Side-chain preferences of a minibinder against ribosomal protein uL24

The target is uL24 from Gemmatimonadota, a protein of the large ribosomal subunit. The site combines a group of strands with neighbouring loops and an N-terminal segment rich in arginine and lysine. All structures described here are models, and every gain, loss or lack of change in binding is estimated by computation rather than measured.

Target sequence: MTRKKLSVRTGDTVRVIAGNYAGAQGQVLRTIPSRGLVVVQDVNMRKHHKRPVANARGGVTEGGIVTYEEPISVSNVMLLCPQCDEPSRVRRQRDADGTIERICKRCDHPIPMAG

Starting design, a helical minibinder of 94 residues: SRQYEYILQLSKILDEMDDLVSDMEELAEEEDSPEKLRRIKDRLMRKFSEAARRFKEIFPYVEDEEMRREFLAQFREFEAVAEELRRKIEEKMQ

The two are predicted to dock like this:
């Protein structure tokens, strides 16, 4: 019935607090809520093989090996609050128009909405 | 690269859709006033439709097939859940 909501979003800065990448820090590039995963900039880099394909501009994309971030468990990261620069948990607060915002539990400042 | 920009934009849109679905879910569970239910639902659905339009505008430019599949799956899931929640809220308004 109730779906799970991740505490981090695209654009947040996070610190990896557990797992193979503990100590790393980077921006969340995207989230995958149904799988409990996040993609963090420069964390869990993997090689991928791409084929040359025709692109929308009438050319051919460059094939070869490219490196991307692969997802990691959201349980391994914690939000880095942009105001206090500390890994922090958040509380949720509904405002007057019914929208929920995230508030840093350390400094009580709002965490900005992504984009 | 330009592909990174498209992926970033779609990721932010999907976050917005996720937030709106979560807001609708809490509305359906916690608010009992028919007037507040209608007002808030209409606003959230309007924002959701706008986000969905932006998704559809940008999605065709993503070239990576795995990324296209992942984004589309999330988009379809959010649309289905939003429609289900809209119906639940409307039933509660009666």
């Amino acid at each position: 019935m109730t779906r799970k909501k991740l505490s981090v979003r695209t654009g947040d800065t996070v610190r990896v607090i557990a797992g193979n990448y503990a100590g790393a820090q980077g921006q969340v590039l995207r989230t995958i809520p149904s799988r409990g995963l996040v993609v963090v900039q420069d964390v869990n880099m993997r090689k991928h093989h791409k084929r040359p394909v025709a692109n929308a501009r009438g050319g051919v994309t460059e094939g070869g090996i490219v490196t991307y971030e692969e997802p990691i468990s959201v349980s391994n990261v914690m939000l880095l609050c942009p105001q206090c620069d500390e890994p922090s948990r958040v509380r949720r607060q509904r405002d007057a128009d019914g929208t929920i915002e995230r508030i840093c539990k350390r400094c009580d400042h709002p965490i900005p909405m992504a984009g | 690269s330009r592909q990174y920009e498209y992926i970033l934009q779609l990721s932010k849109i999907l976050d917005e859709m996720d937030d709106l679905v979560s807001d609708m879910e809490e509305l359906a569970e916690e608010e009992d006033s028919p007037e507040k239910l209608r007002r808030i639902k209409d606003r959230l659905m309007r924002k959701f439709s706008e986000a969905a339009r932006r998704f559809k505008e940008i999605f065709p430019y993503v070239e990576d097939e795995e990324m296209r599949r992942e984004f589309l799956a999330q988009f379809r899931e959010f649309e289905a859940v939003a429609e289900e929640l809209r119906r639940k809220i409307e039933e509660k308004m009666q």

Initially, helix 1 of the binder sets S11 and D15 against target T10 and the L29–T31 strand, while its D18 and D19 pair with the basic target residues R3, K5 and R9. On binder helix 3, E70 and F71 meet target R30. Mutations always refer to the binder, and each variant is built on and compared with the running best.

1. I7Y improves predicted binding and becomes the running best. Neither isoleucine nor tyrosine holds a stable target contact at this helix 1 position. Elsewhere, binder L8 gains packing against target L29 and binder Q74 a hydrogen bond to target R30, while binder V21 and M67 lose their packing. The benefit may be indirect, as the residue's own contacts do not explain it.

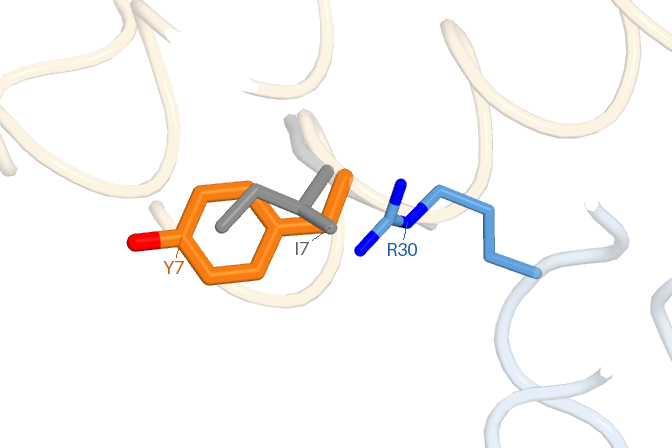
I7Y is shown with target R30, with the old side chain in gray, the new one in orange and the target in blue. Throughout, dashed lines are the polar contacts of just the one model drawn; a bond that most other predictions lack is treated as absent in the text.

2. With D15Y/E26I/Q74I, predicted affinity falls sharply. In the running best, binder D15 hydrogen-bonds to target T10 and T31, binder Q74 does so to target R30 and the T31 backbone, and binder E26 only grazes target R94. The variant cannot be placed reliably. Isoleucine cannot supply glutamine's hydrogen bonds and tyrosine is far bulkier than aspartate, so either change could be responsible.

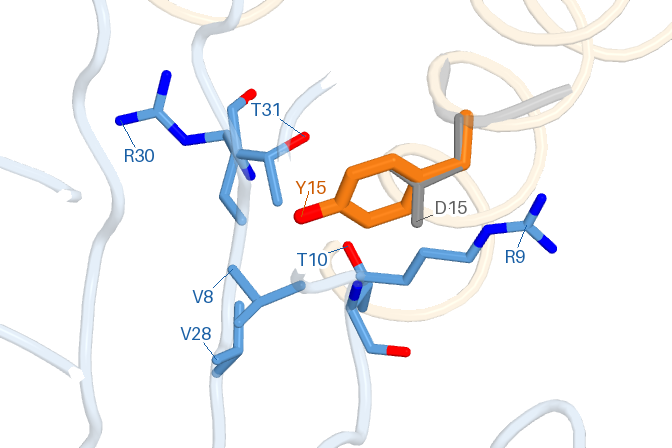
D15Y is overlaid on the earlier design's pose, beside target R9, T10, R30 and T31.

3. S11R/K12Y/M67Y is predicted to diminish binding greatly. Beforehand, binder S11 lies against target T10 and R30 and hydrogen-bonds to the target L29 backbone. Binder K12 rests on target T10, and binder M67 has no lasting partner. No dependable arrangement emerges for the variant, perhaps because arginine needs more room than serine leaves.

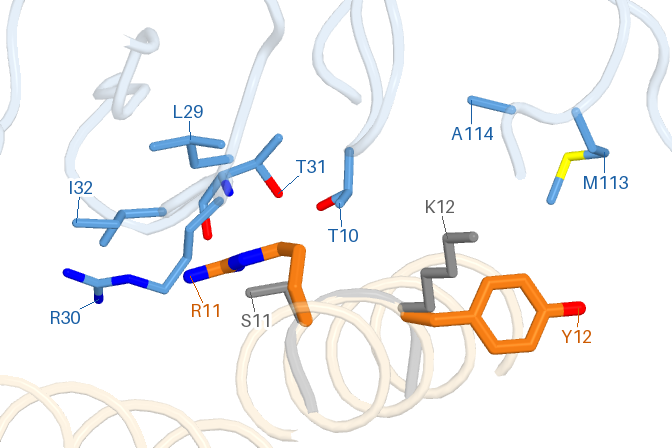
S11R and K12Y are overlaid on the earlier design's pose, near target T10, L29, R30 and M113.

4. Predicted binding is reduced by L8F/E70Y/V81G. On helix 1, F8 trades leucine's contact with target L29 for target T10, G11 and Q27. On helix 3, Y70 still lies against target R30 and bonds to the T31 backbone, but gives up the salt bridge to R30, while G81 loses a marginal contact with target R3. The missing charge pair may outweigh the new packing, although the mutations are not separated.

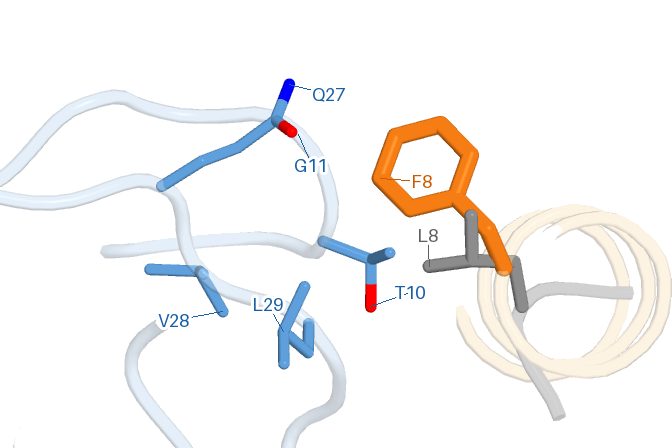
L8F is shown with target T10, G11, Q27 and L29.

5. S11Y/K12Q/D23N brings a large fall in predicted affinity. All are on helix 1, where S11 and K12 originally meet target T10 and D23 skims target R94, G98 and I100. The new complex is too uncertain for contacts to be assigned. As in variant 3, crowding at binder position 11 is a plausible cause.

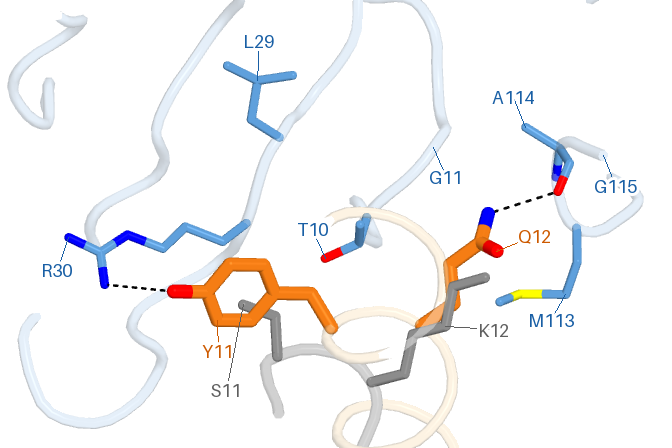
S11Y and K12Q are shown with target T10, G11, L29 and R30.

6. For S11Y/E25K/E26S, predicted binding is greatly reduced. Binder Y11 stays against target T10 and R30 but lacks serine's hydrogen bond to the L29 backbone. Binder K25 loses glutamate's contact with target T2 and bond to the R3 backbone, while binder S26 remains at the fringe of target R94. Both the added bulk and the loss of negative charge beside a basic surface may contribute.

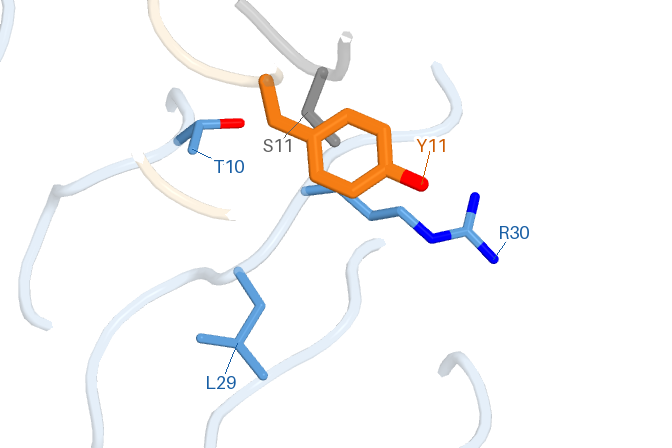
S11Y is shown with target T10, L29 and R30.

7. D15Y/D23E/E26Q is predicted to diminish binding severely, and the variant has no trustworthy placement. Binder D23 and E26 make only glancing contacts in the running best, whereas D15 bonds to target T10 and T31. Together with variant 2, this suggests that tyrosine cannot replace the compact carboxylate, though neither variant tests D15Y alone.

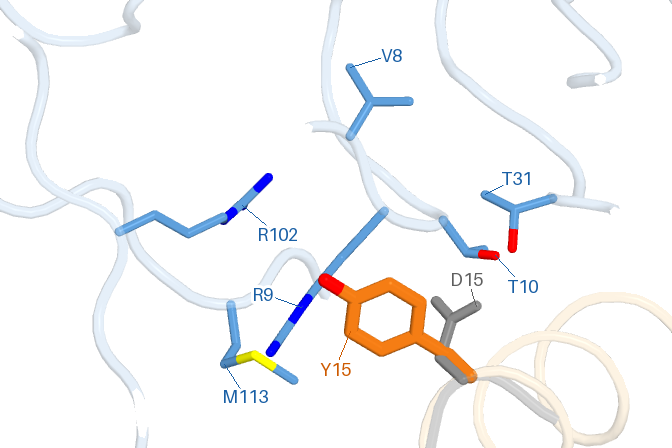
D15Y is overlaid on the earlier design's pose, with target R9, T10, T31 and R102.

8. E29V leaves predicted binding essentially unchanged and is not carried forward. The glutamate, late in helix 1, only brushes target T2, and valine makes no persistent contact. Binder E70 gains a salt bridge to target R35 without evident benefit. Binder position 29 appears peripheral.

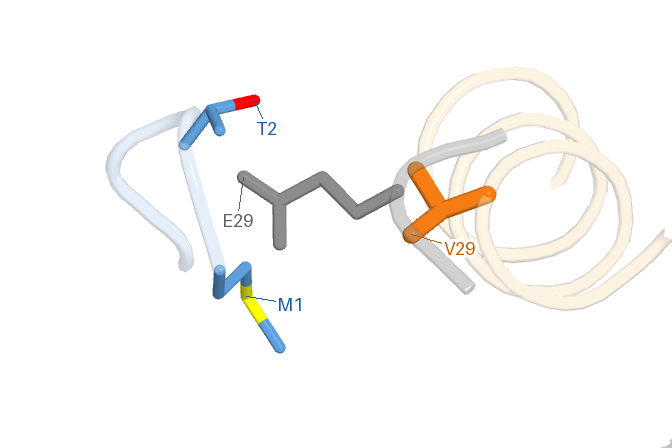
E29V is shown with target M1 and T2.

9. Predicted affinity falls steeply with D15N/D18Y/S22W. Binder N15 keeps a hydrogen bond to the target T10 side chain but loses those to its backbone and to T31. Binder Y18 exchanges a salt bridge with target R3 for bonds to the K4 and L6 backbone, and binder W22 loses serine's bond to target R3. The binder shifts, bringing its Y4 and Y7 onto target Y68 and breaking the salt bridge from its D19 to target K5. The new aromatic contacts seem a poor substitute for the polar network.

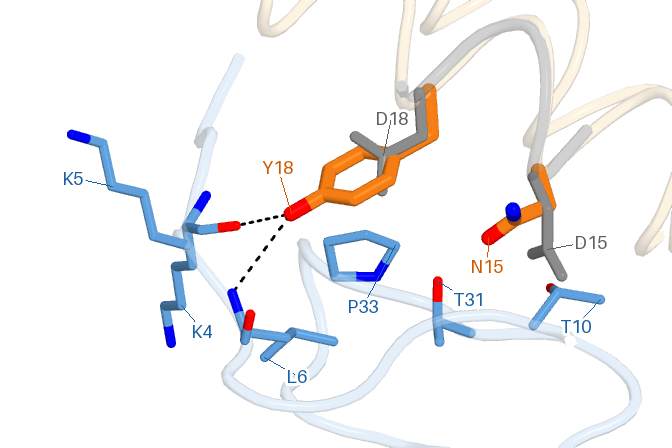
D18Y and D15N are shown with target K4, L6, T10, T31 and P33, with the old binder overlaid on the new pose.

10. With Y4H/E25D/D64E, predicted binding is about the same, and the running best still carries only I7Y. Binder H4 loses tyrosine's contact with target L29, and the shorter binder D25 no longer reaches target T2 or R3. In a binder loop, E64 stays against target K50 without the former salt bridge. These outlying interactions appear dispensable, unless new packing by binder M67 and E70 compensates.

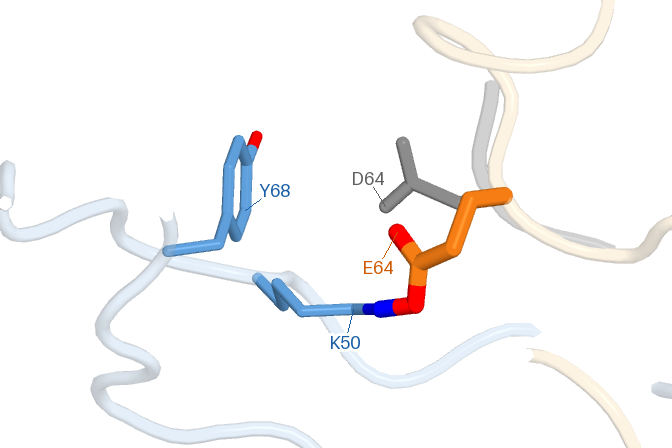
D64E is shown with target K50 and Y68.

11. D23N/Q74F/V81M greatly reduces predicted binding and yields no reliable model of the complex. Of the residues replaced, Q74 on helix 3 is the most engaged, bonding to target R30 and the T31 backbone and lying against target I32. Binder D23 and V81 hardly reach the target. A phenyl ring cannot form those hydrogen bonds, which may explain the result, although D23N also removes a charge.

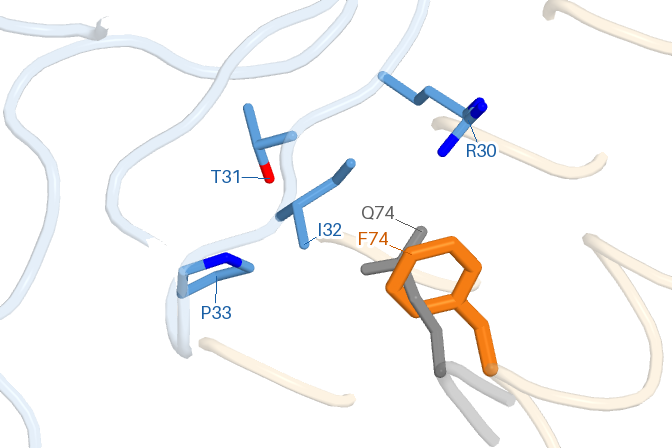
Q74F is shown with target R30, T31, I32 and P33.

12. Predicted affinity rises with L8F/E25D/V81M, which joins I7Y in the running best. Where leucine meets only target L29, binder F8 spreads across target T10, G11, Q27 and L29. The longer binder M81 lies against target R3, while binder D25 gives up the bond to that residue's backbone. Elsewhere, binder D23 bonds to the target I100 backbone and binder R43 pairs with target D97. Broader packing is a reasonable explanation, but each mutation has already appeared in a neutral or poorer variant, and none can be credited alone.

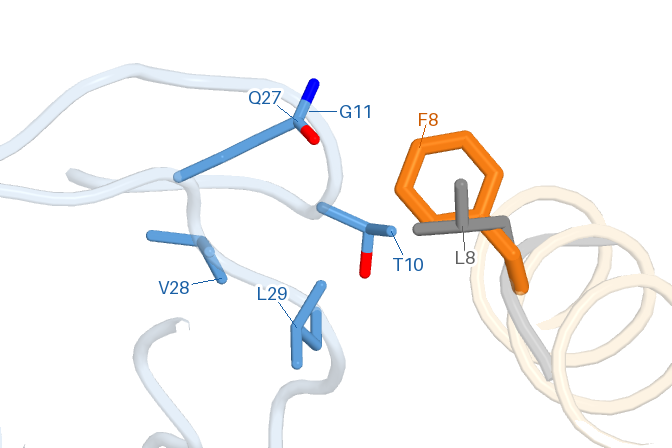
L8F is shown with target T10, G11, Q27, V28 and L29.

13. S11N/D18A/D23N is predicted to diminish binding drastically. In the running best, binder D18 forms salt bridges with target R3 and R9, binder D23 pairs with target K5, and binder S11 sits against target T10 and R30. The variant's position on the target is unresolved. It removes both carboxylates and enlarges the serine, and any of these changes may be costly.

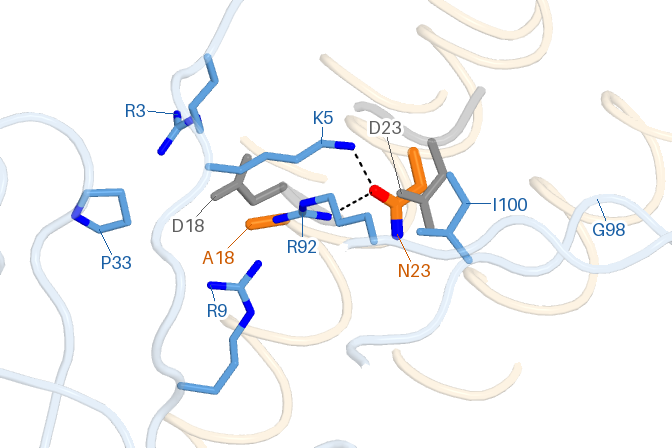
D23N and D18A are shown with target R3, K5, R9 and I100.

14. S11N alone makes predicted affinity fall sharply. Asparagine retains the packing against target T10 and R30 and even bonds to the L29 backbone. Binder D15 gains a salt bridge to target R9, while binder M67 leaves target R30. These contacts do not account for so large a loss. Limited room at binder position 11 is one inference, consistent with the arginine and tyrosine variants.

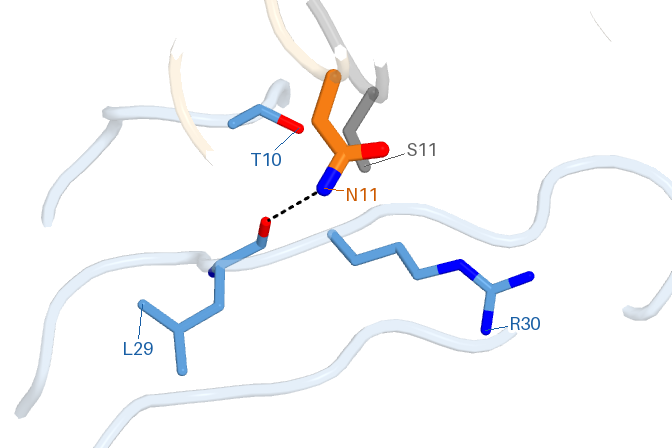
S11N is shown with target T10, L29 and R30.

15. Under S11G/S22D/D23N, predicted binding is reduced. Binder G11 makes a backbone hydrogen bond to target T10 but loses serine's packing against T10 and R30. Binder D22 adds salt bridges to target R3 and K5, whereas binder N23 trades target K5 and I100 for hydrogen bonds to target R94 and the G98 backbone. Glycine may underfill the space or loosen helix 1, but its effect is not isolated.

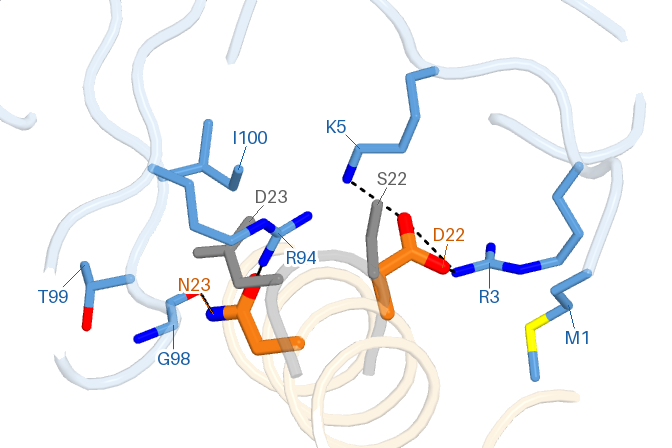
D23N and S22D are shown with target R3, K5, R94, G98 and I100.

16. Y4R/D25E/F78N is predicted to boost binding and becomes the running best. Near the start of helix 1, R4 replaces a faint contact with target Y68 by a salt bridge to target E69. The restored binder E25 only grazes target M1, and N78 on helix 3 loses phenylalanine's slight contacts with target R3 and P33. Binder Q74 regains its bonds to target R30 and T31. The new charge pair is a plausible contributor, though it is not tested separately.

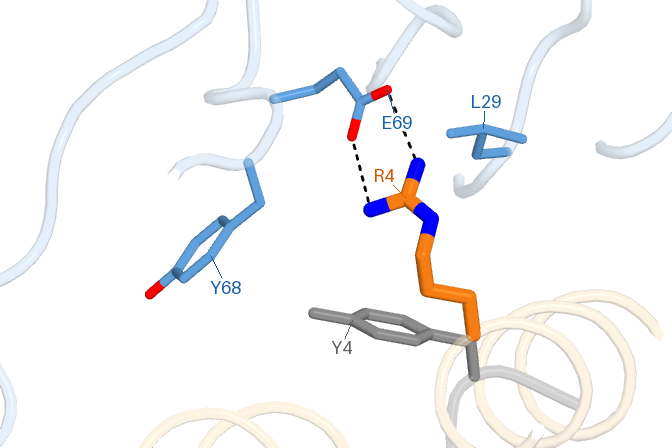
Y4R is shown with target L29, Y68 and E69.

Variant 16 is the best overall. It differs from the starting design by Y4R/I7Y/L8F/F78N/V81M, and its predicted binding is greatly improved over that design.

Final sequence: SRQREYYFQLSKILDEMDDLVSDMEELAEEEDSPEKLRRIKDRLMRKFSEAARRFKEIFPYVEDEEMRREFLAQFRENEAMAEELRRKIEEKMQ

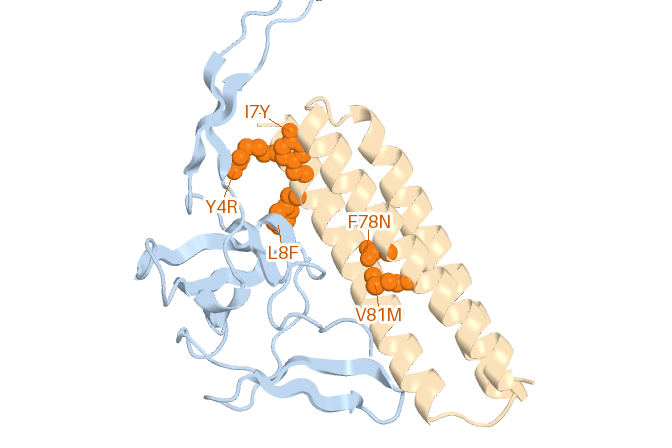
The final complex is shown with the target in pale blue, the binder in pale orange and the side chains that differ from the start as orange spheres.

Against this target, the predictions favor an acidic face on binder helix 1. D15 hydrogen-bonds to target T10 and T31, binder D18, D19 and D23 pair with the target's R3, K5 and R9 cluster, and binder E26 and E30 pair with target R94. Binder position 11 does best as a small serine, and position 74 as a glutamine that can bond to target R30 and T31, alongside the salt bridge from binder E70 to target R30.

Around this core, tyrosine is favored at binder position 7. An aromatic ring at 8, methionine at 81 and arginine at 4, facing target E69, are supported only in combination with other mutations. The clearest change to avoid is enlarging binder S11. The combined variants also argue against glycine there, bulky replacements for binder D15, nonpolar residues at 74, and the removal of carboxylates that pair with the target's central basic residues.